# Mutating a nanobody against a TetR family regulator

The target was a TetR family transcriptional regulator from Mycobacteriales.

Target sequence: MSDPVAREATRRRLTAKQADTVDRLGRCAMDVLSREGFAGLTIRLVAAEAGVGAATAYTYFSSKEHLVAEVFWRRLAGTPVPANDSPDRTARVVAVLRHIALLVADEPELAGAVTTALLGKDPDVEHLRLRIGVEINRRLSEALGADSDPSVVETLELMYAGALVRAGMGYASYQQIADLLEKSARLVLG

Starting nanobody, numbered sequentially along its chain: QVQLVESGGGLVQAGGSLRLSCAASGFTGDIEIMAWYRQAPGKEREWVAAIAVRNGLTRYADSVKGRFTISRDNAKNTVYLQMNSLKPEDTAVYYCNVFVLPRDGQYADYWGQGTQVTVSA

Co-folded model of the target and the binder:
Amino acid sequence: MSDPVAREATRRRLTAKQADTVDRLGRCAMDVLSREGFAGLTIRLVAAEAGVGAATAYTYFSSKEHLVAEVFWRRLAGTPVPANDSPDRTARVVAVLRHIALLVADEPELAGAVTTALLGKDPDVEHLRLRIGVEINRRLSEALGADSDPSVVETLELMYAGALVRAGMGYASYQQIADLLEKSARLVLG
Amino acid sequence: QVQLVESGGGLVQAGGSLRLSCAASGFTGDIEIMAWYRQAPGKEREWVAAIAVRNGLTRYADSVKGRFTISRDNAKNTVYLQMNSLKPEDTAVYYCNVFVLPRDGQYADYWGQGTQVTVSA
Repeated sequence: MSDPVAREATRRRLTAKQADTVDRLGRCAMDVLSREGFAGLTIRLVAAEAGVGAATAYTYFSSKEHLVAEVFWRRLAGTPVPANDSPDRTARVVAVLRHIALLVADEPELAGAVTTALLGKDPDVEHLRLRIGVEINRRLSEALGADSDPSVVETLELMYAGALVRAGMGYASYQQIADLLEKSARLVLG
Repeated sequence: QVQLVESGGGLVQAGGSLRLSCAASGFTGDIEIMAWYRQAPGKEREWVAAIAVRNGLTRYADSVKGRFTISRDNAKNTVYLQMNSLKPEDTAVYYCNVFVLPRDGQYADYWGQGTQVTVSA
């Protein structure tokens, strides 16, 4: 039984050339998103912008929600939290929360689109949601330190998720959300 | 060297059950997610179920919710897929997947060779 396609984050295992194509689709998605908004974003427009056939683009991305979620995931995974040697666990947690909250602060169309995409029902988005969640959990647990209480980590995750939704709905800027997350973390951690 | 060894596939009549297992060894990074995917002939590989190692959170594709259960043996780095109420549509090669988040922010996926599940009418 042969398997011509092995799935990684994009529906298929990638050669180096295919990985370059996927990266180009992601960059073009950002351009289309900033120009047309999420409502105007389509896989077909992104493919046209990237110089790729629409059918080929659909072999990588099942939907615009999947494409947007993948762009966000790659941004998160590729932007490590700077080392923080503070002996104060609250300061380390605040630094992580601010870092993640500001990851897309300069790209408001992406930030809003990510909120919408991650709430969607696309199965490929569902797998990315789990990966994003695990990475955020990992960063918070490491910032808390060796004796991290899982319920404290879960509380911080809920805080972050709520803040992200508020920012994505336009209730606050991402700077305001980062400041709120700092205040909230100090309340939780004491 | 990294090894993922699937077992438990086979031929079963519709309505039956199978339990797949995947033993993971040889990893130098932290395993973060263990998952099952499947691929029917001529179809794209699709995600089936996953379990997050750190907190035990499980997720399922809509097509298998309520019928399949993913679980993990912490002591043995082994993930299981209990498949109940099997349908002919579940016929596929089932792949174990392990997601590792290394220190440098570069993630890695590892895949098993797959185990065939065939559900007869």

All structures and effects on binding here were computational predictions, not measurements.

## Step 1: Tyr107Phe and Asp109His

In the nanobody's CDR3 loop, Tyr107 lay against the target's Trp73, and Asp109 formed a salt bridge with the target's Arg131. For this double variant, predicted binding strength shrank sharply. No reliable pose emerged, and the loss could not be assigned to either the missing hydroxyl or the missing charge. The starting design remained the incumbent, the best so far.

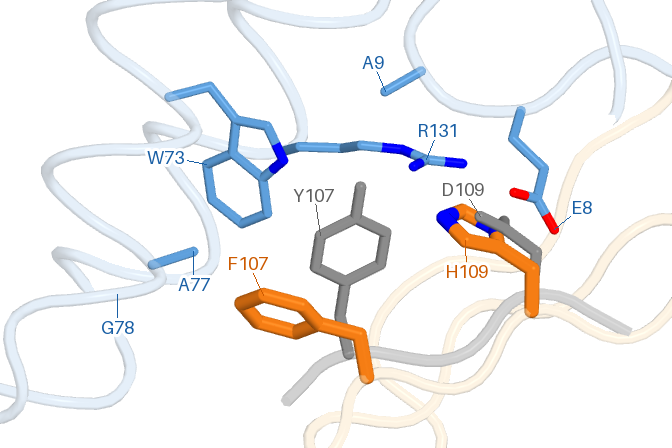
Tyr107Phe and Asp109His overlaid on the earlier pose, with old side chains gray, new ones orange and target residues, including Trp73 and Arg131, blue. Dashes in these pictures mark polar contacts in a single prediction; some don't hold up in repeat predictions, and the text doesn't count them.

## Step 2: Tyr107Met

A flexible chain replaced the ring that met the target's Trp73. Tyr107Met probably impaired binding severely. The complex could not be modelled with confidence, suggesting that methionine was a poor substitute for tyrosine's flat, hydroxyl-tipped ring.

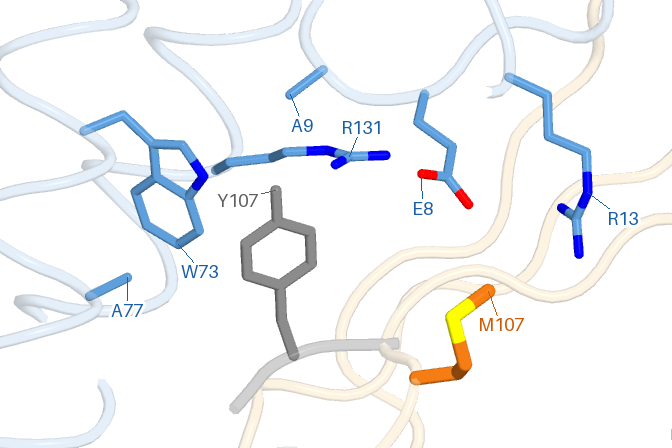
Tyr107Met overlaid on the earlier pose, near target Trp73 and Ala77.

## Step 3: Asp109Lys

This mutation reversed the charge paired with the target's Arg131. On the target, it was a probable major impairment, with no dependable pose. A long, positive side chain may have both crowded and repelled the arginine.

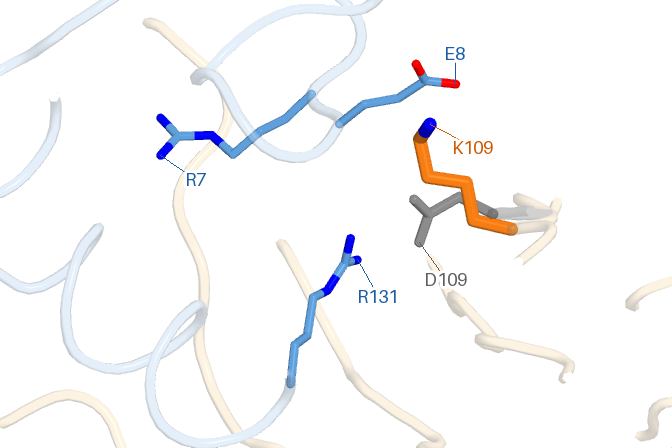
Asp109Lys overlaid on the earlier pose, near target Glu8 and Arg131.

## Step 4: Tyr107Leu and Asp109Trp

The ring beside the target's Trp73 became aliphatic, while the acid beside its Arg131 became a large aromatic. Predicted binding strength fell steeply. The placement was uncertain, and either mutation could have been responsible.

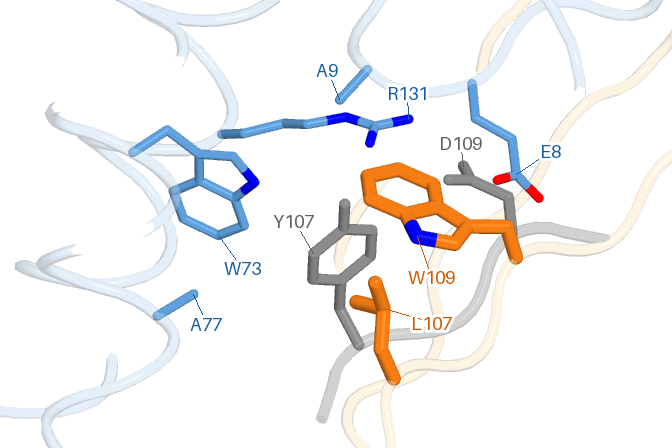
Tyr107Leu and Asp109Trp overlaid on the earlier pose, near target Trp73 and Arg131.

## Step 5: Asp109Trp

Here tryptophan replaced the partner of the target's Arg131 while Tyr107 stayed intact. Asp109Trp probably weakened binding greatly even alone. No convincing pose formed, perhaps because the indole was too bulky for this polar spot.

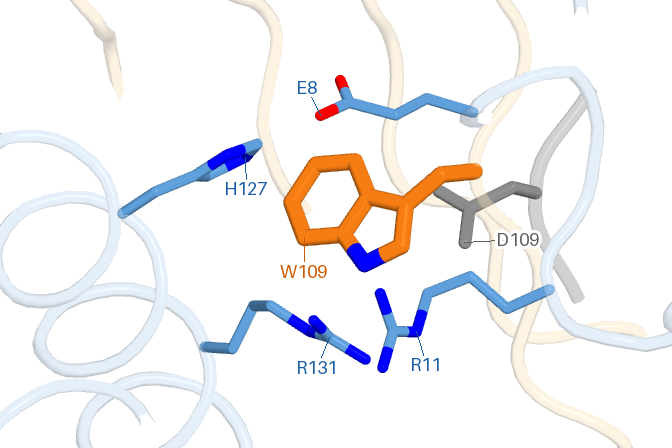
Asp109Trp with target Glu8, Arg11, His127 and Arg131.

## Step 6: Arg54Gln

Arg54, in CDR2, rested against the target's Arg138 despite their shared positive charge. Its neutral replacement was a probable large setback, leaving no trustworthy pose. Arginines can stack their flat ends together, and that contact may have outweighed the repulsion.

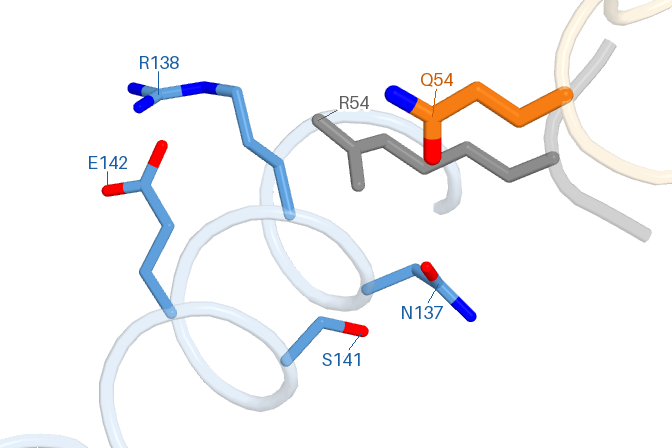
Arg54Gln with target Asn137, Arg138, Ser141 and Glu142.

## Step 7: Gly105Leu

Gly105, in CDR3, had no lasting contact with the target. For the leucine variant, computed binding strength dropped heavily, and the pose was unresolved. The contacts offered no explanation, though the loop may have needed a backbone shape that glycine adopts easily.

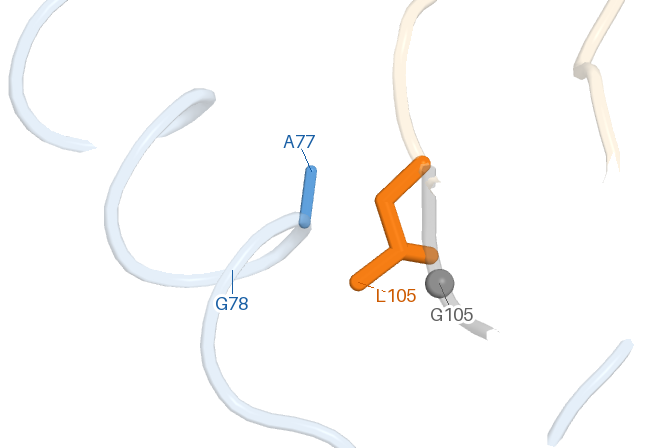
Gly105Leu with target Ala77 and Gly78.

## Step 8: Phe99His and Leu101Pro

Within CDR3, Phe99 touched the target's Trp73 and Arg131, while Leu101 touched its Glu135 and Arg138. Together the mutations probably impaired binding badly, and no credible pose appeared. Histidine added polarity and proline constrained the backbone, but their effects could not be separated.

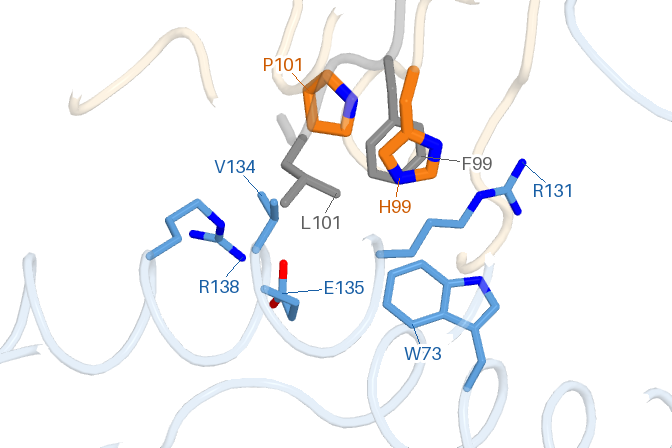
Phe99His and Leu101Pro with target Trp73, Arg131, Glu135 and Arg138.

## Step 9: Asp109Glu

The acid paired with the target's Arg131 grew by one carbon. Asp109Glu was a probable wash, and the incumbent stayed. Glutamate kept the salt bridge, apparently accommodating its extra length without gaining from it.

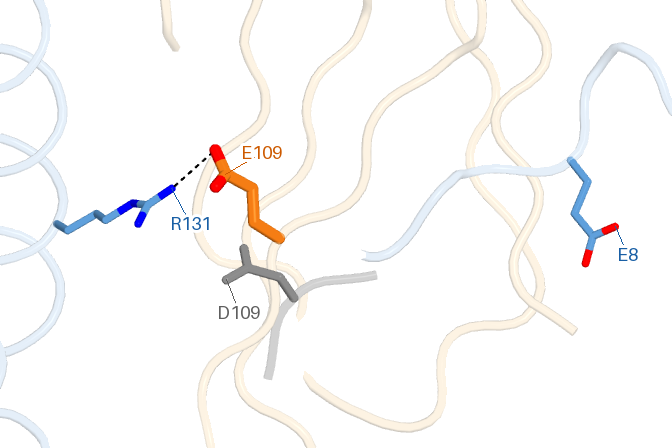
Asp109Glu with target Glu8 and Arg131.

## Step 10: Ile33Tyr

Ile33, in CDR1, nestled against Leu130, Arg131 and Val134 on a target helix. With tyrosine there, expected binding strength shrank dramatically. The nanobody found no clear position, plausibly because the ring was too large for this close hydrophobic fit.

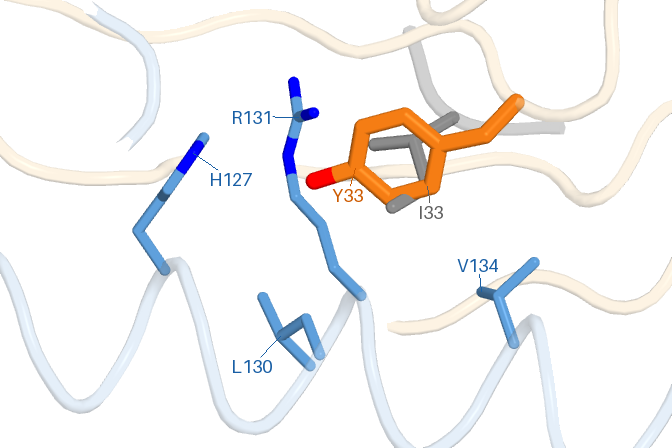
Ile33Tyr with target His127, Leu130, Arg131 and Val134.

## Step 11: Arg54Asn

A short, neutral amide replaced the arginine lying against the target's Arg138. Arg54Asn probably hurt binding a great deal, again without a reliable pose. Like glutamine, asparagine may have lacked arginine's reach and stacking surface.

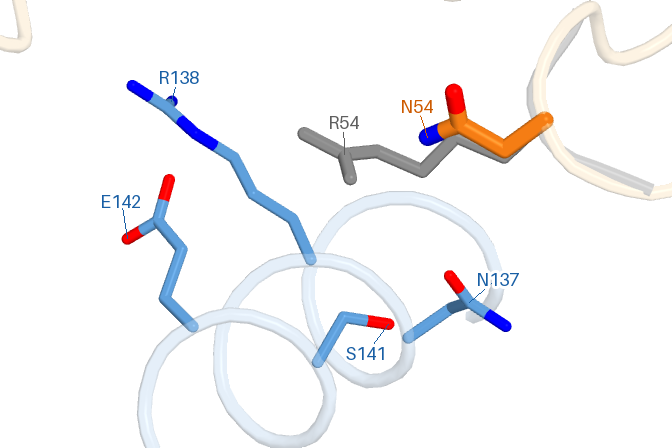
Arg54Asn overlaid on the earlier pose, near target Arg138.

## Step 12: Ile33Thr

Threonine kept isoleucine's branching but brought a smaller, polar side chain to the target's Leu130, Arg131 and Val134. The result was a probable severe impairment, with an uncertain pose. A hydroxyl likely suited this greasy patch poorly.

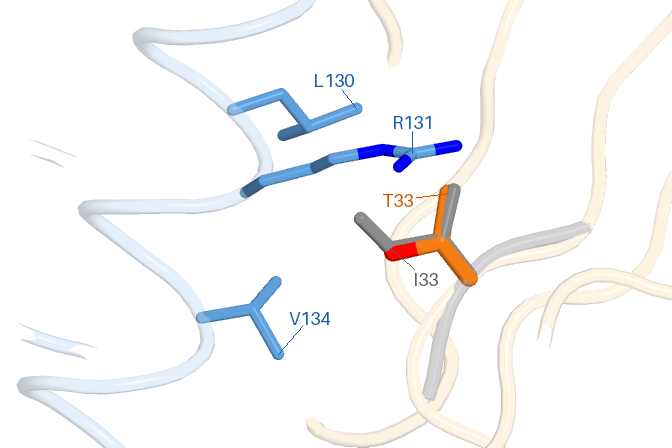
Ile33Thr overlaid on the earlier pose, near target Leu130, Arg131 and Val134.

## Step 13: Arg54Asp

The positive residue touching the target's Arg138 became negative. For this variant, predicted binding strength fell sharply, and no dependable pose formed. Since even an opposite charge could not replace arginine, its length and shape seemed to matter more than simple charge matching.

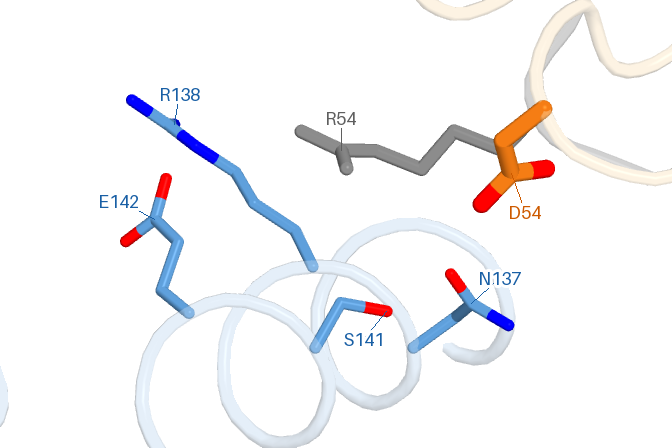
Arg54Asp overlaid on the earlier pose, near target Arg138.

## Step 14: Asp109Ser

A small, neutral side chain replaced the acid bridging to the target's Arg131. Asp109Ser probably made little difference to binding and was not kept. The pose shifted, Ser109 touched and hydrogen-bonded to the target's Glu8, and Arg54's charge no longer sat close to the target's Arg138. The salt bridge thus appeared dispensable when a compact polar residue could find another partner.

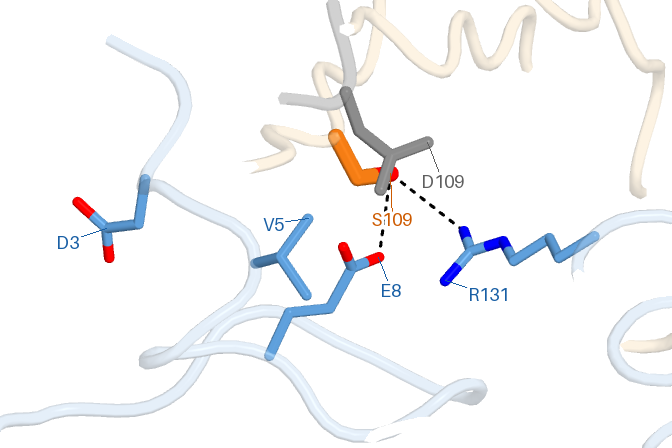
Asp109Ser with target Asp3, Val5, Glu8 and Arg131.

## Step 15: Pro102Asp

Pro102, in CDR3, made no consistent contact with the target. Pro102Asp was a probable large improvement and became the incumbent. Asp102 made no consistent contact either, but the nanobody's framework Trp111 now met the target's Arg12. The contacts hardly explained so large a gain. Removing proline may have relaxed the loop, or the negative charge may have suited an arginine-rich surface.

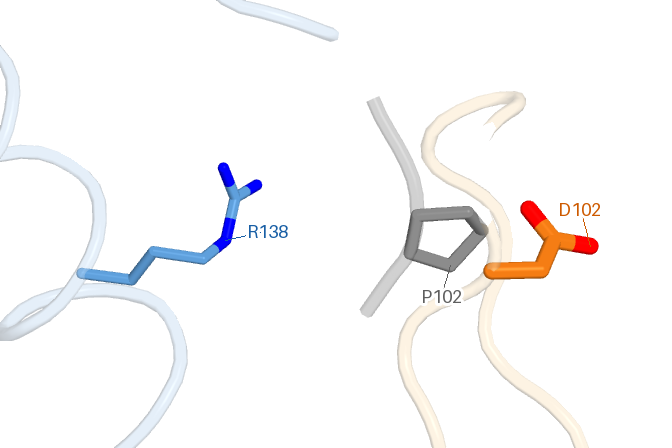
Pro102Asp with target Arg138.

## Step 16: Phe99Leu

On the new incumbent, leucine replaced the ring lying against the target's Trp73 and Arg131. Predicted binding strength grew, and the mutation was kept.

Leu99 retained both partners while the pose shifted. The nanobody's Tyr37 reached the target's His127, and Tyr107 reached its Ala77. Tyr110 left the target's Arg11, Trp111 lost a backbone hydrogen bond to its Thr10, and Arg45 escaped the like charge of its Arg12. A smaller hydrophobic residue may have let the surfaces settle together better.

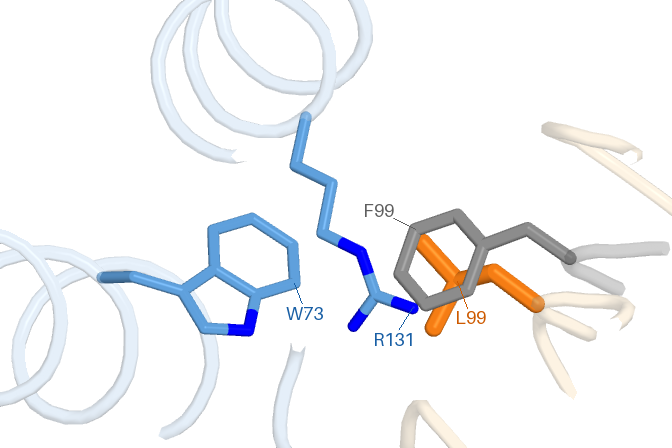
Phe99Leu with target Trp73 and Arg131.

## Step 17: Arg54Gln and Leu99Tyr

In the incumbent, Arg54 touched the target's Arg138, and Leu99 touched its Trp73 and Arg131. This pair of mutations probably impaired binding severely, gave no convincing pose and was dropped. Arg54Gln had already been damaging alone in the starting design, so tyrosine's own effect remained unknown.

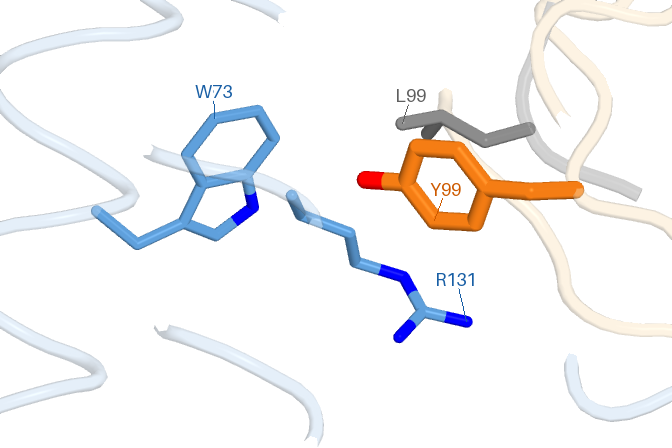
Leu99Tyr with target Trp73 and Arg131.

## Step 18: Ile33Val and Thr58Ala

Ile33 lay against the target's Leu130, Arg131 and Val134, whereas Thr58, in CDR2, had no regular partner. The pair was a probable improvement and became the incumbent.

Val33 gave up Leu130 but kept the other partners, and Ala58 stayed out of steady contact. The nanobody's Tyr37, Ala50 and Asp109 gained contacts with the target's Arg11, His127 and Glu8, respectively. Valine, threonine's nonpolar lookalike, may have allowed a closer fit, but neither mutation was tested alone.

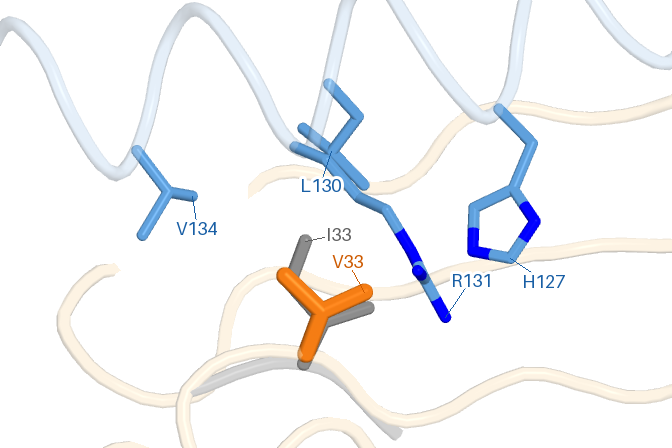
Ile33Val with target His127, Leu130, Arg131 and Val134.

## The best design and what this target wants

The best design carried Ile33Val, Thr58Ala, Phe99Leu and Pro102Asp. It had a confidently modelled interface and was predicted to bind far better than the start.

Final sequence: QVQLVESGGGLVQAGGSLRLSCAASGFTGDIEVMAWYRQAPGKEREWVAAIAVRNGLARYADSVKGRFTISRDNAKNTVYLQMNSLKPEDTAVYYCNVLVLDRDGQYADYWGQGTQVTVSA

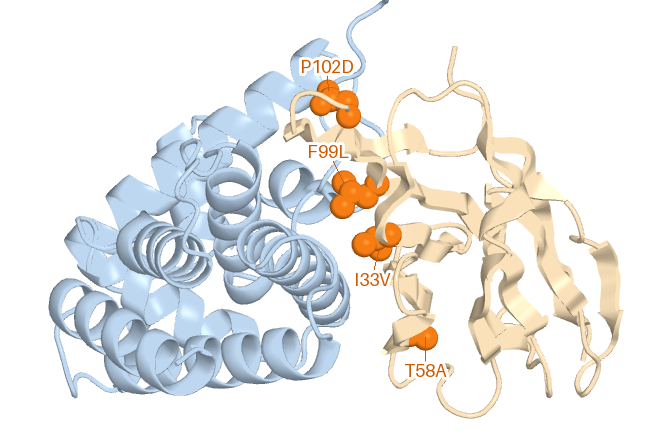
The final complex, with the target pale blue, the nanobody pale orange and the mutated side chains as orange spheres.

The predictions favored compact hydrophobic residues against the target's helices: Val33 on Arg131 and Val134, and Leu99 on Trp73 and Arg131. They also favored keeping Tyr107, which lay against the target's Trp73 and Ala77 and hydrogen-bonded to its Glu135. Position 109, near the target's Arg131 and Glu8, accepted an acid or serine. Away from steady contact, aspartate was preferred to proline at 102.

Other nanobody residues supported the modelled interface without being tested individually. Leu57 and Leu101 covered the target's Leu130 and Arg138, Arg59 formed a salt bridge with its Glu126, and Asn97 hydrogen-bonded to its Arg131. From the framework, Tyr37 and Trp47 met the target's His127, while Glu44, Arg45 and Trp111 engaged its N-terminal loop around Arg11.

The predictions argued against tyrosine or threonine at 33, leucine in place of Gly105, methionine at 107, and lysine or tryptophan at 109. They also favored leaving Arg54 alone: although it was not among the final design's contacts, every replacement tried, amide or acid, was predicted to weaken binding greatly.